# A minibinder at the surface of SixA

The target was the phosphohistidine phosphatase SixA from Echinimonadaceae.

Target sequence: MLVYIMRHGEAESLAGRDKERQLTPLGSSECALVGRWLSALQPKIDYVLSSPYVRAQQSLEAVKTSWHFGHAVEETHEYLIPAAHAEQAAGYLWELANAKAVSSVLVLSHMPLVSFLVEALDSAKQSPIFWTSGVACLELDIETQMGALKWIKAPNECR

Starting binder sequence: RNEFVREFIRELRRVMRRFGGEFSEEQVERFIRALRRFARENTTDDEREFRREFLRAVYRVYRRIFPNFDERVIEELERVFRRLLQ

None of these binders was made or tested, and every structure and binding effect described here is a prediction.

## The glutamates of helix 4

The first round made the substitution E78W in the starting binder, which served as the parent sequence. In the binder's helix 4, Glu78 had formed a salt bridge with the target's Arg7. The variant was predicted to bind far worse. It could not be placed reliably on the target, so its contacts were unknown. Possibly the bulky indole ring did not fit where a slender, polar side chain had been.

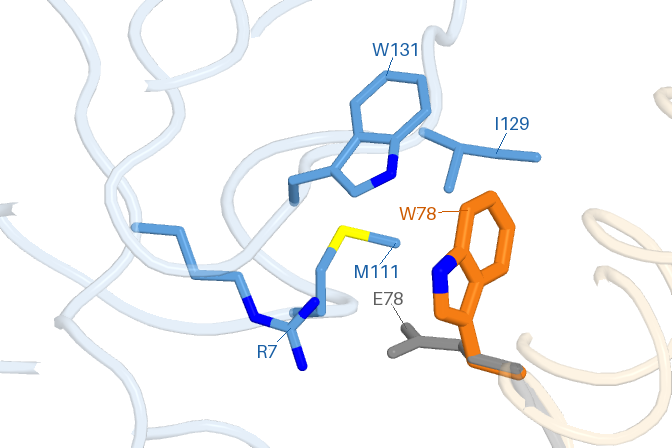
E78W laid onto the parent sequence's pose, with the old side chain in gray, the new one in orange, and target residues Arg7, Met111, Ile129 and Trp131 in blue. Each close-up shows one of several predicted models, with close polar atoms joined by dashes; the text goes by what most predictions agree on, which may be fewer bonds.

E71K changed a residue earlier in the same helix. The binder's Glu71 had made salt bridges to the target's Arg7 and Arg55, hydrogen bonds to its His8 and His110, and a backbone hydrogen bond with its Asp18. Predicted binding went down sharply. No trustworthy arrangement of the complex emerged, but a positive lysine would probably be repelled by the arginines that had attracted glutamate.

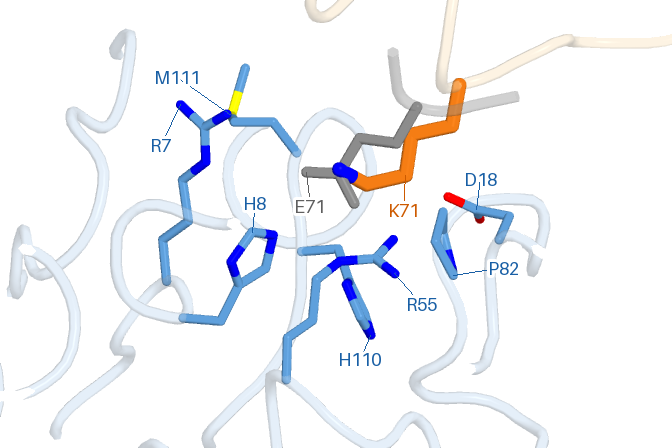
E71K among the target's Arg7, His8, Arg55 and His110.

E78Q replaced the binder's Glu78, the salt-bridge partner of target Arg7, with a neutral amide of similar shape. The sequence containing it was modelled to bind about as tightly as before, and it was not adopted. Gln78 hydrogen-bonded to the target's Arg7 and Phe130 backbone and rested against its Ile129. These contacts apparently made up for the salt bridge, suggesting that the charge was dispensable here.

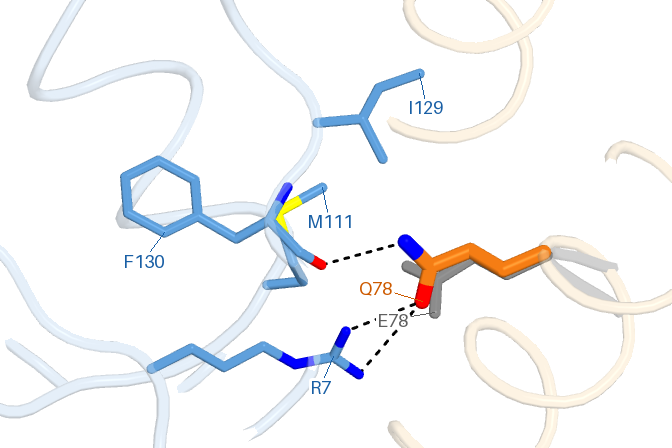
E78Q beside the target's Arg7, Ile129 and Phe130.

E71Y put an aromatic ring where the binder's Glu71 had met the target's arginines and histidines. In the prediction, this variant bound far less strongly than the parent sequence. Its position on the target was uncertain. Tyrosine can form hydrogen bonds, but it is neutral and was probably too large for the site.

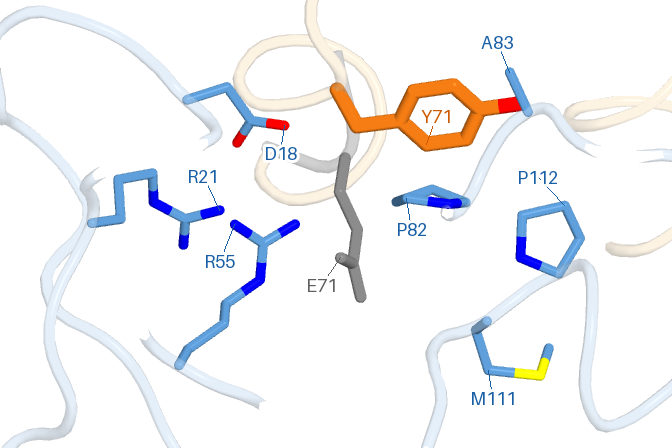
E71Y near the target's Asp18, Arg21, Arg55 and Pro82.

## The arginines of helix 3

R56A shortened the binder's Arg56, in helix 3, which had lain against the target's Ser127. The variant was predicted to bind worse. Ala56 only grazed that serine, and the binder's Arg63 lost its contact with target Ala83. The long arginine side chain had probably supplied packing that a methyl group could not.

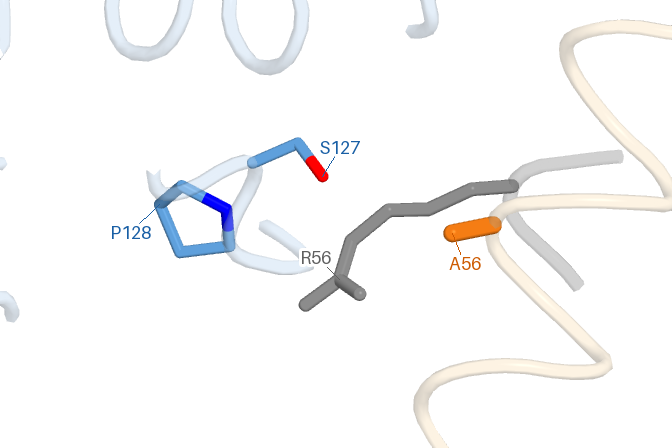
R56A beside the target's Ser127 and Pro128.

One helical turn along came R60V. The binder's Arg60 had touched the target's Phe116 and formed a salt bridge with its Glu119. Computed binding stayed roughly put, and the parent sequence was retained. Val60 kept the phenylalanine contact without the salt bridge, while binder Glu78 gained a contact with target Trp131. The ion pair may have been worth little, as is common where water competes for the charges.

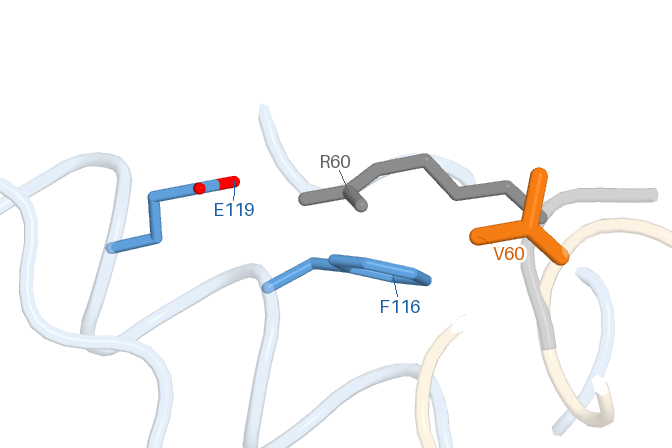
R60V with the target's Phe116 and Glu119.

## Binder position 71 and its polar neighbours

E71Q kept the shape of the binder's Glu71 but removed the charge that had paired with target Arg7 and Arg55. The sequence containing it was modelled to bind more loosely. Gln71 leaned on the target's Arg55 and Pro82 and hydrogen-bonded to its Met111 backbone, but the salt bridges and histidine hydrogen bonds were gone. Charge seemed to matter here in a way it had not at binder position 78.

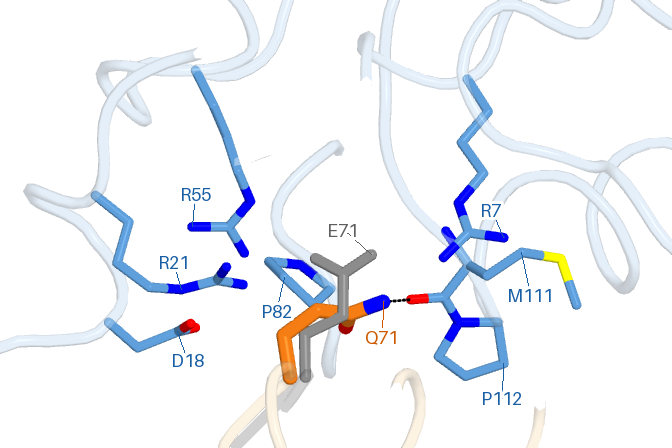
E71Q among the target's Arg7, Arg55, Pro82 and Met111.

E71I offered a branched hydrocarbon to the same target arginines and histidines. This variant was expected to bind less strongly than the parent sequence. The binder's Ile71 touched only target Asp18, and some contacts made by binder Arg63 and Asp70 disappeared. A side chain with neither charge nor hydrogen-bonding groups presumably could not sustain the polar network.

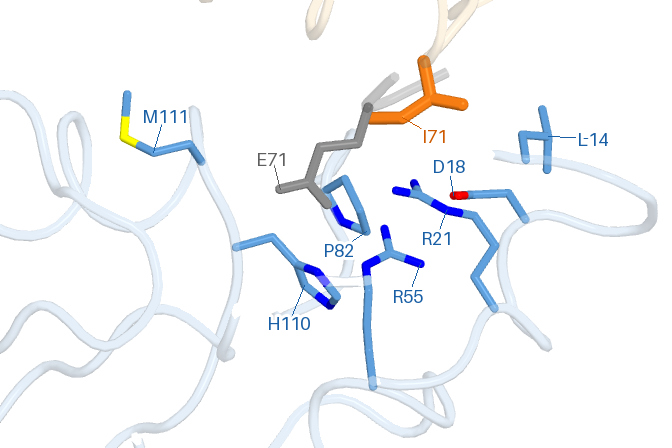
E71I near the target's Asp18, Arg55 and His110.

E71D kept the carboxylate that had bridged target Arg7 and Arg55, on a side chain one carbon shorter. The variant was predicted to bind worse. The binder's Asp71 formed salt bridges with target Arg21 and Arg55, but no longer engaged target Arg7, His8 or His110. The site therefore appeared to need glutamate's reach as well as its charge.

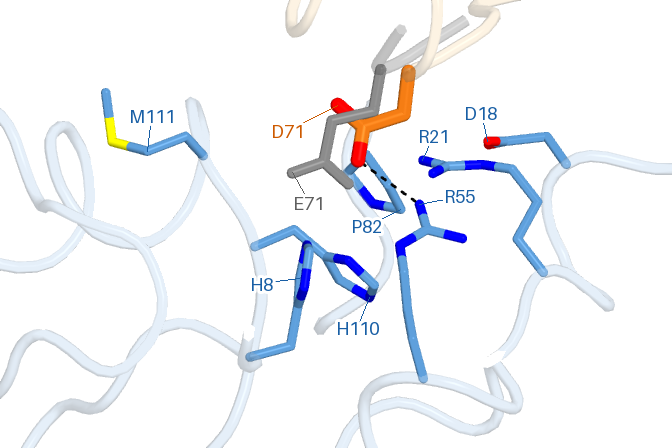
E71D among the target's His8, Arg21, Arg55 and His110.

## The surface around the target's Pro112

Y59H altered the binder's Tyr59, in helix 3, which had nestled against the target's Met111, Pro112 and Phe116. Predicted binding fell steeply. His59 touched target Met111 and Ile129 instead, and the binder's Arg63, Asp70 and Glu71 also lost contacts. The smaller, more polar ring probably covered this hydrophobic patch poorly and may have shifted how the binder sat.

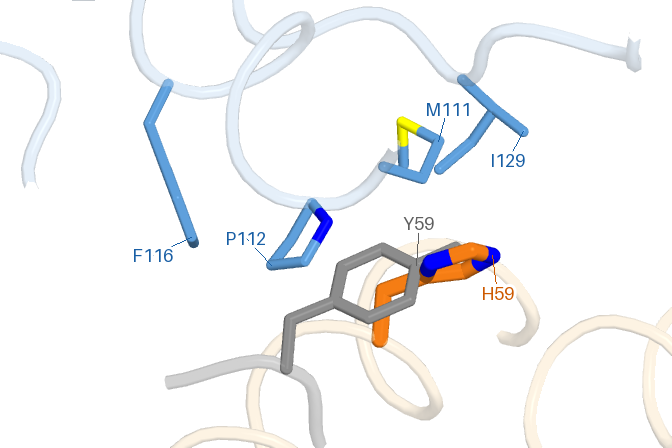
Y59H with the target's Met111, Pro112, Phe116 and Ile129.

R63L replaced the binder's Arg63, further along helix 3, which had touched the target's Ala83 and His85 and hydrogen-bonded to its Ala84 backbone. The sequence containing R63L was modelled to bind more tightly and became the parent sequence. Leu63 sat against target Ala83 and Pro112. Elsewhere, binder Arg52 reached target Ile129 and binder Glu78 reached target Trp131, although binder Tyr59 left target Phe116. Leucine probably suited the nonpolar alanine and proline well enough to outweigh the lost hydrogen bond.

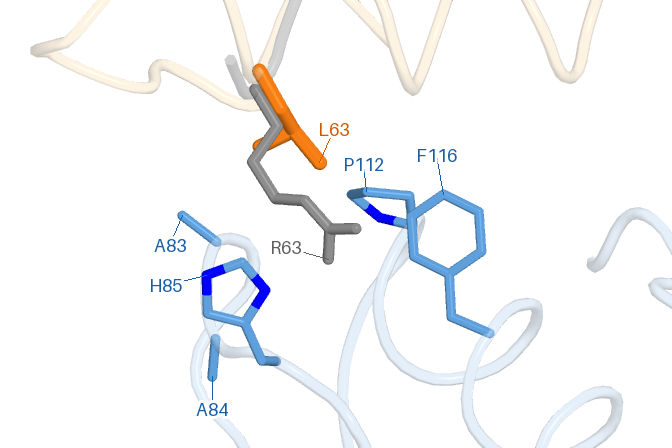
R63L beside the target's Ala83, Ala84, His85 and Pro112.

## The target's loops near Arg21 and Ile129

R72Y was made with R63L in place. The binder's Arg72, in helix 4, had hydrogen-bonded to the backbone of target Leu14 and Gly16 and touched target Ser13 and Arg21, despite the latter's like charge. The variant was computed to bind less strongly than the parent sequence. Tyr72 lay against target Leu14 and Arg21 without those hydrogen bonds, which had probably been worth more than the charge repulsion cost.

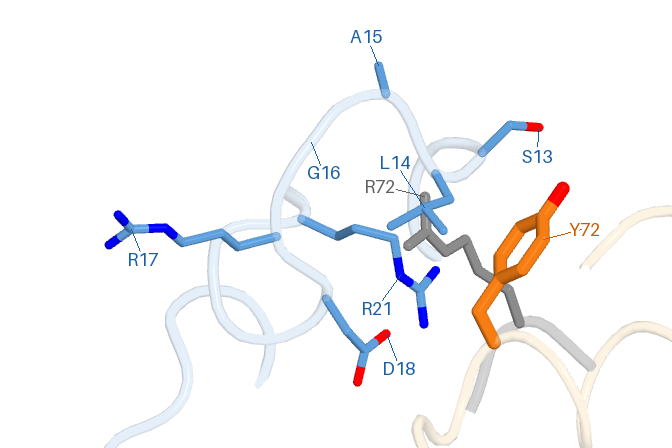
R72Y beside the target's Ser13, Leu14, Gly16 and Arg21.

E78F returned to the binder's Glu78, which now touched target Trp131 as well as pairing with target Arg7. The variant was predicted to bind much worse. Phe78 contacted only target Ile129, and a new salt bridge from binder Glu75 to target Arg7 did not compensate. Unlike glutamine, the bulky ring could offer that arginine no hydrogen bond, which may explain the difference.

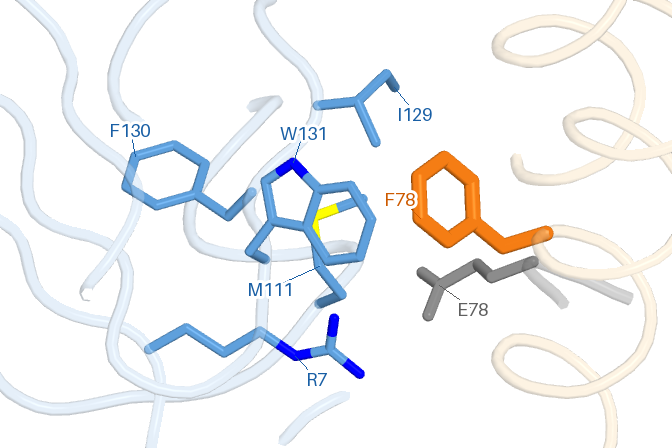
E78F with the target's Arg7, Ile129 and Trp131.

R56L revisited the binder's Arg56, which in this parent sequence both touched target Ser127 and hydrogen-bonded to its backbone. Predicted binding went up, and R63L+R56L became the parent sequence. Leu56 contacted target Ser127 and Ile129, binder Arg52 took over the backbone hydrogen bond, and binder Phe81 gained a contact with target Trp131. Read alongside R56A, this suggested that the position benefited from nonpolar bulk, and that merely removing the charge was not enough.

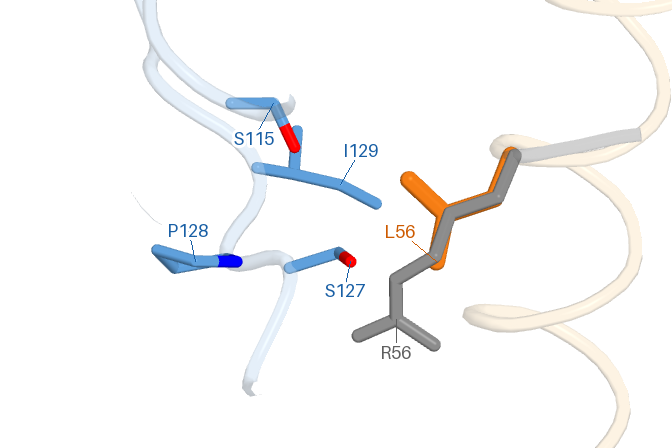
R56L beside the target's Ser127, Pro128 and Ile129.

E75I replaced the binder's Glu75, in helix 4, which had formed a salt bridge with target Arg21. The sequence containing it was modelled to bind far more loosely. Ile75 merely brushed target Arg7. Meanwhile, binder Glu71 picked up a salt bridge to target Arg21 and lost its packing with target His8 and its hydrogen bond to target His110. Removing one acid may thus have drawn another out of position.

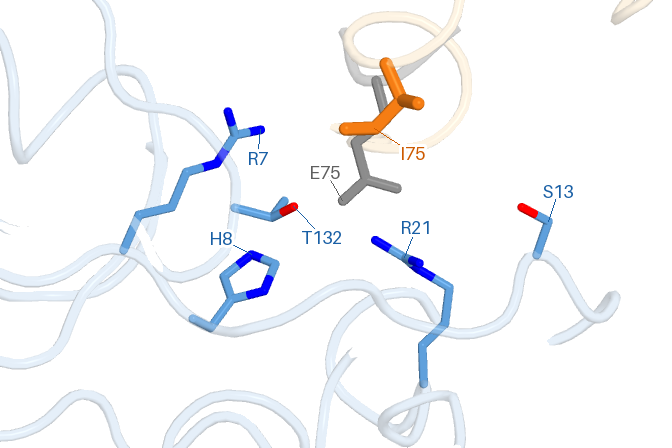
E75I near the target's Arg7, His8 and Arg21.

E78W was then tried in the R63L+R56L parent sequence, where binder Glu78 engaged target Arg7 and Trp131. Computed binding dropped a long way. This time the contacts could be read: Trp78 lay against target Ile129 and Trp131, the salt bridge was gone, and binder Phe81 lost touch with that target tryptophan. As with phenylalanine, added hydrophobic contact seemed a poor trade for a polar partner to the arginine.

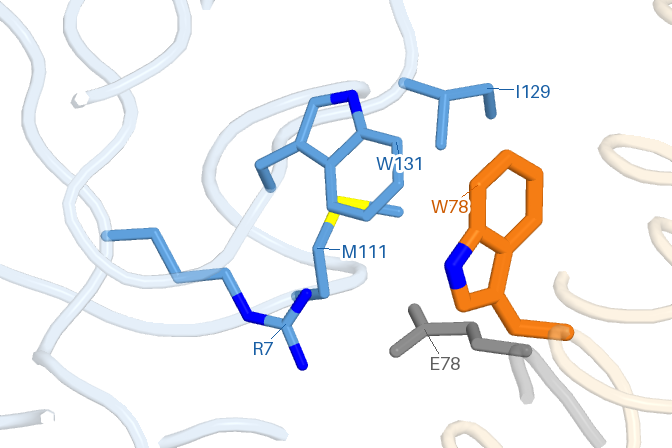
E78W among the target's Arg7, Met111, Ile129 and Trp131.

## The binder's turn into helix 4

R72P removed the binder arginine that had hydrogen-bonded to the backbone of target Leu14 and Gly16. The variant was predicted to bind far worse. Pro72 touched target Leu14, Asp18 and Arg21 but made neither bond. Binder Glu71 also lost its backbone hydrogen bond with target Asp18, and binder Glu78 and Phe81 lost contact with target Trp131. Proline restricts the backbone and lacks an amide hydrogen, so it may have disturbed helix 4 in a way tyrosine had not.

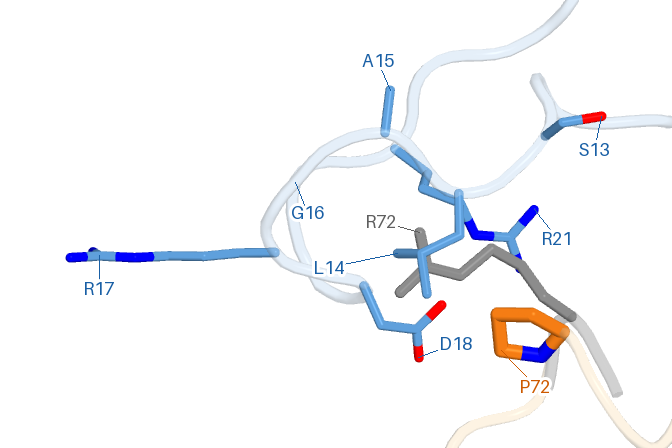
R72P beside the target's Leu14, Gly16, Asp18 and Arg21.

F69W enlarged the binder's Phe69, a loop residue that had rested on the target's Pro82, Ala83 and Pro112. Predicted binding went down. Trp69 touched the same target residues, so the contacts did not explain the loss.

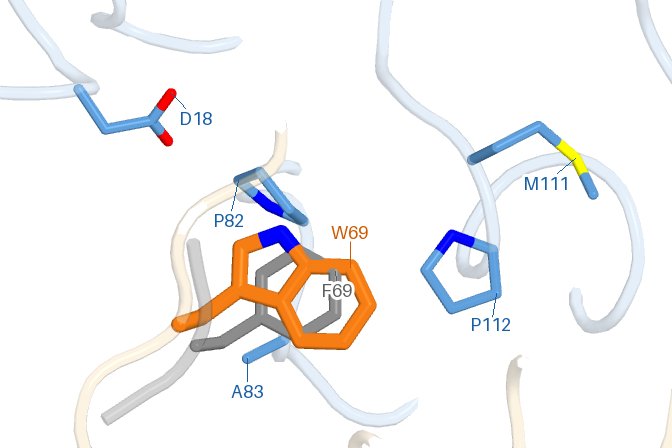
F69W with the target's Pro82, Ala83 and Pro112.

## The interface as a whole

The best design was R56L+R63L. It was predicted to bind far better than the starting binder, and its interface was modelled with confidence.

Final binder sequence: RNEFVREFIRELRRVMRRFGGEFSEEQVERFIRALRRFARENTTDDEREFRREFLLAVYRVYLRIFPNFDERVIEELERVFRRLLQ

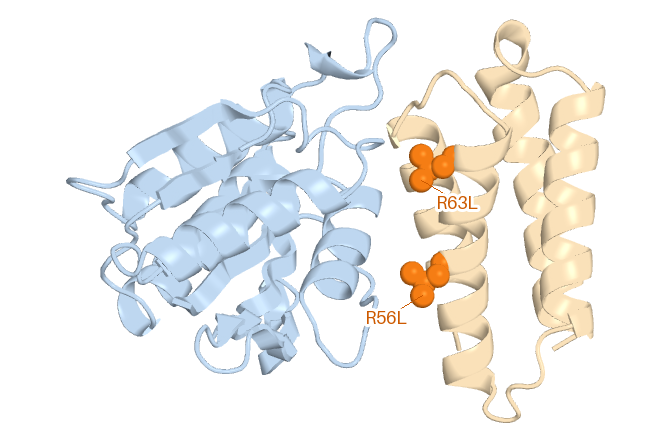
The final complex, with the target in pale blue, the binder in pale orange, and the binder's Leu56 and Leu63 side chains as orange spheres.

Against the target's arginines and histidines, the predictions favored precisely placed polar side chains on helix 4. Binder position 71 did best with glutamate, apparently for both charge and length, and Glu75 supplied a partner for target Arg21. Binder position 78 accepted glutamate or glutamine beside target Arg7, while position 72 favored an arginine that could hydrogen-bond to the target's loop backbone.

Against the less polar surface, the predictions favored hydrophobic binder residues of suitable size: Leu56 by target Ser127 and Ile129, Tyr59 on target Met111 and Pro112, and Leu63 and Phe69 around target Ala83 and Pro112. Binder position 60 tolerated valine in place of arginine. The binder's Leu55, Phe81 and Arg82 all touched target Trp131 but were never varied, so their preferences remained unknown.

The binder changes most strongly disfavored were lysine or tyrosine at 71, aromatic rings at 78, isoleucine at 75, proline at 72 and histidine at 59. Smaller but clear predicted losses came with glutamine, isoleucine or aspartate at 71, alanine at 56, tyrosine at 72 and tryptophan at 69.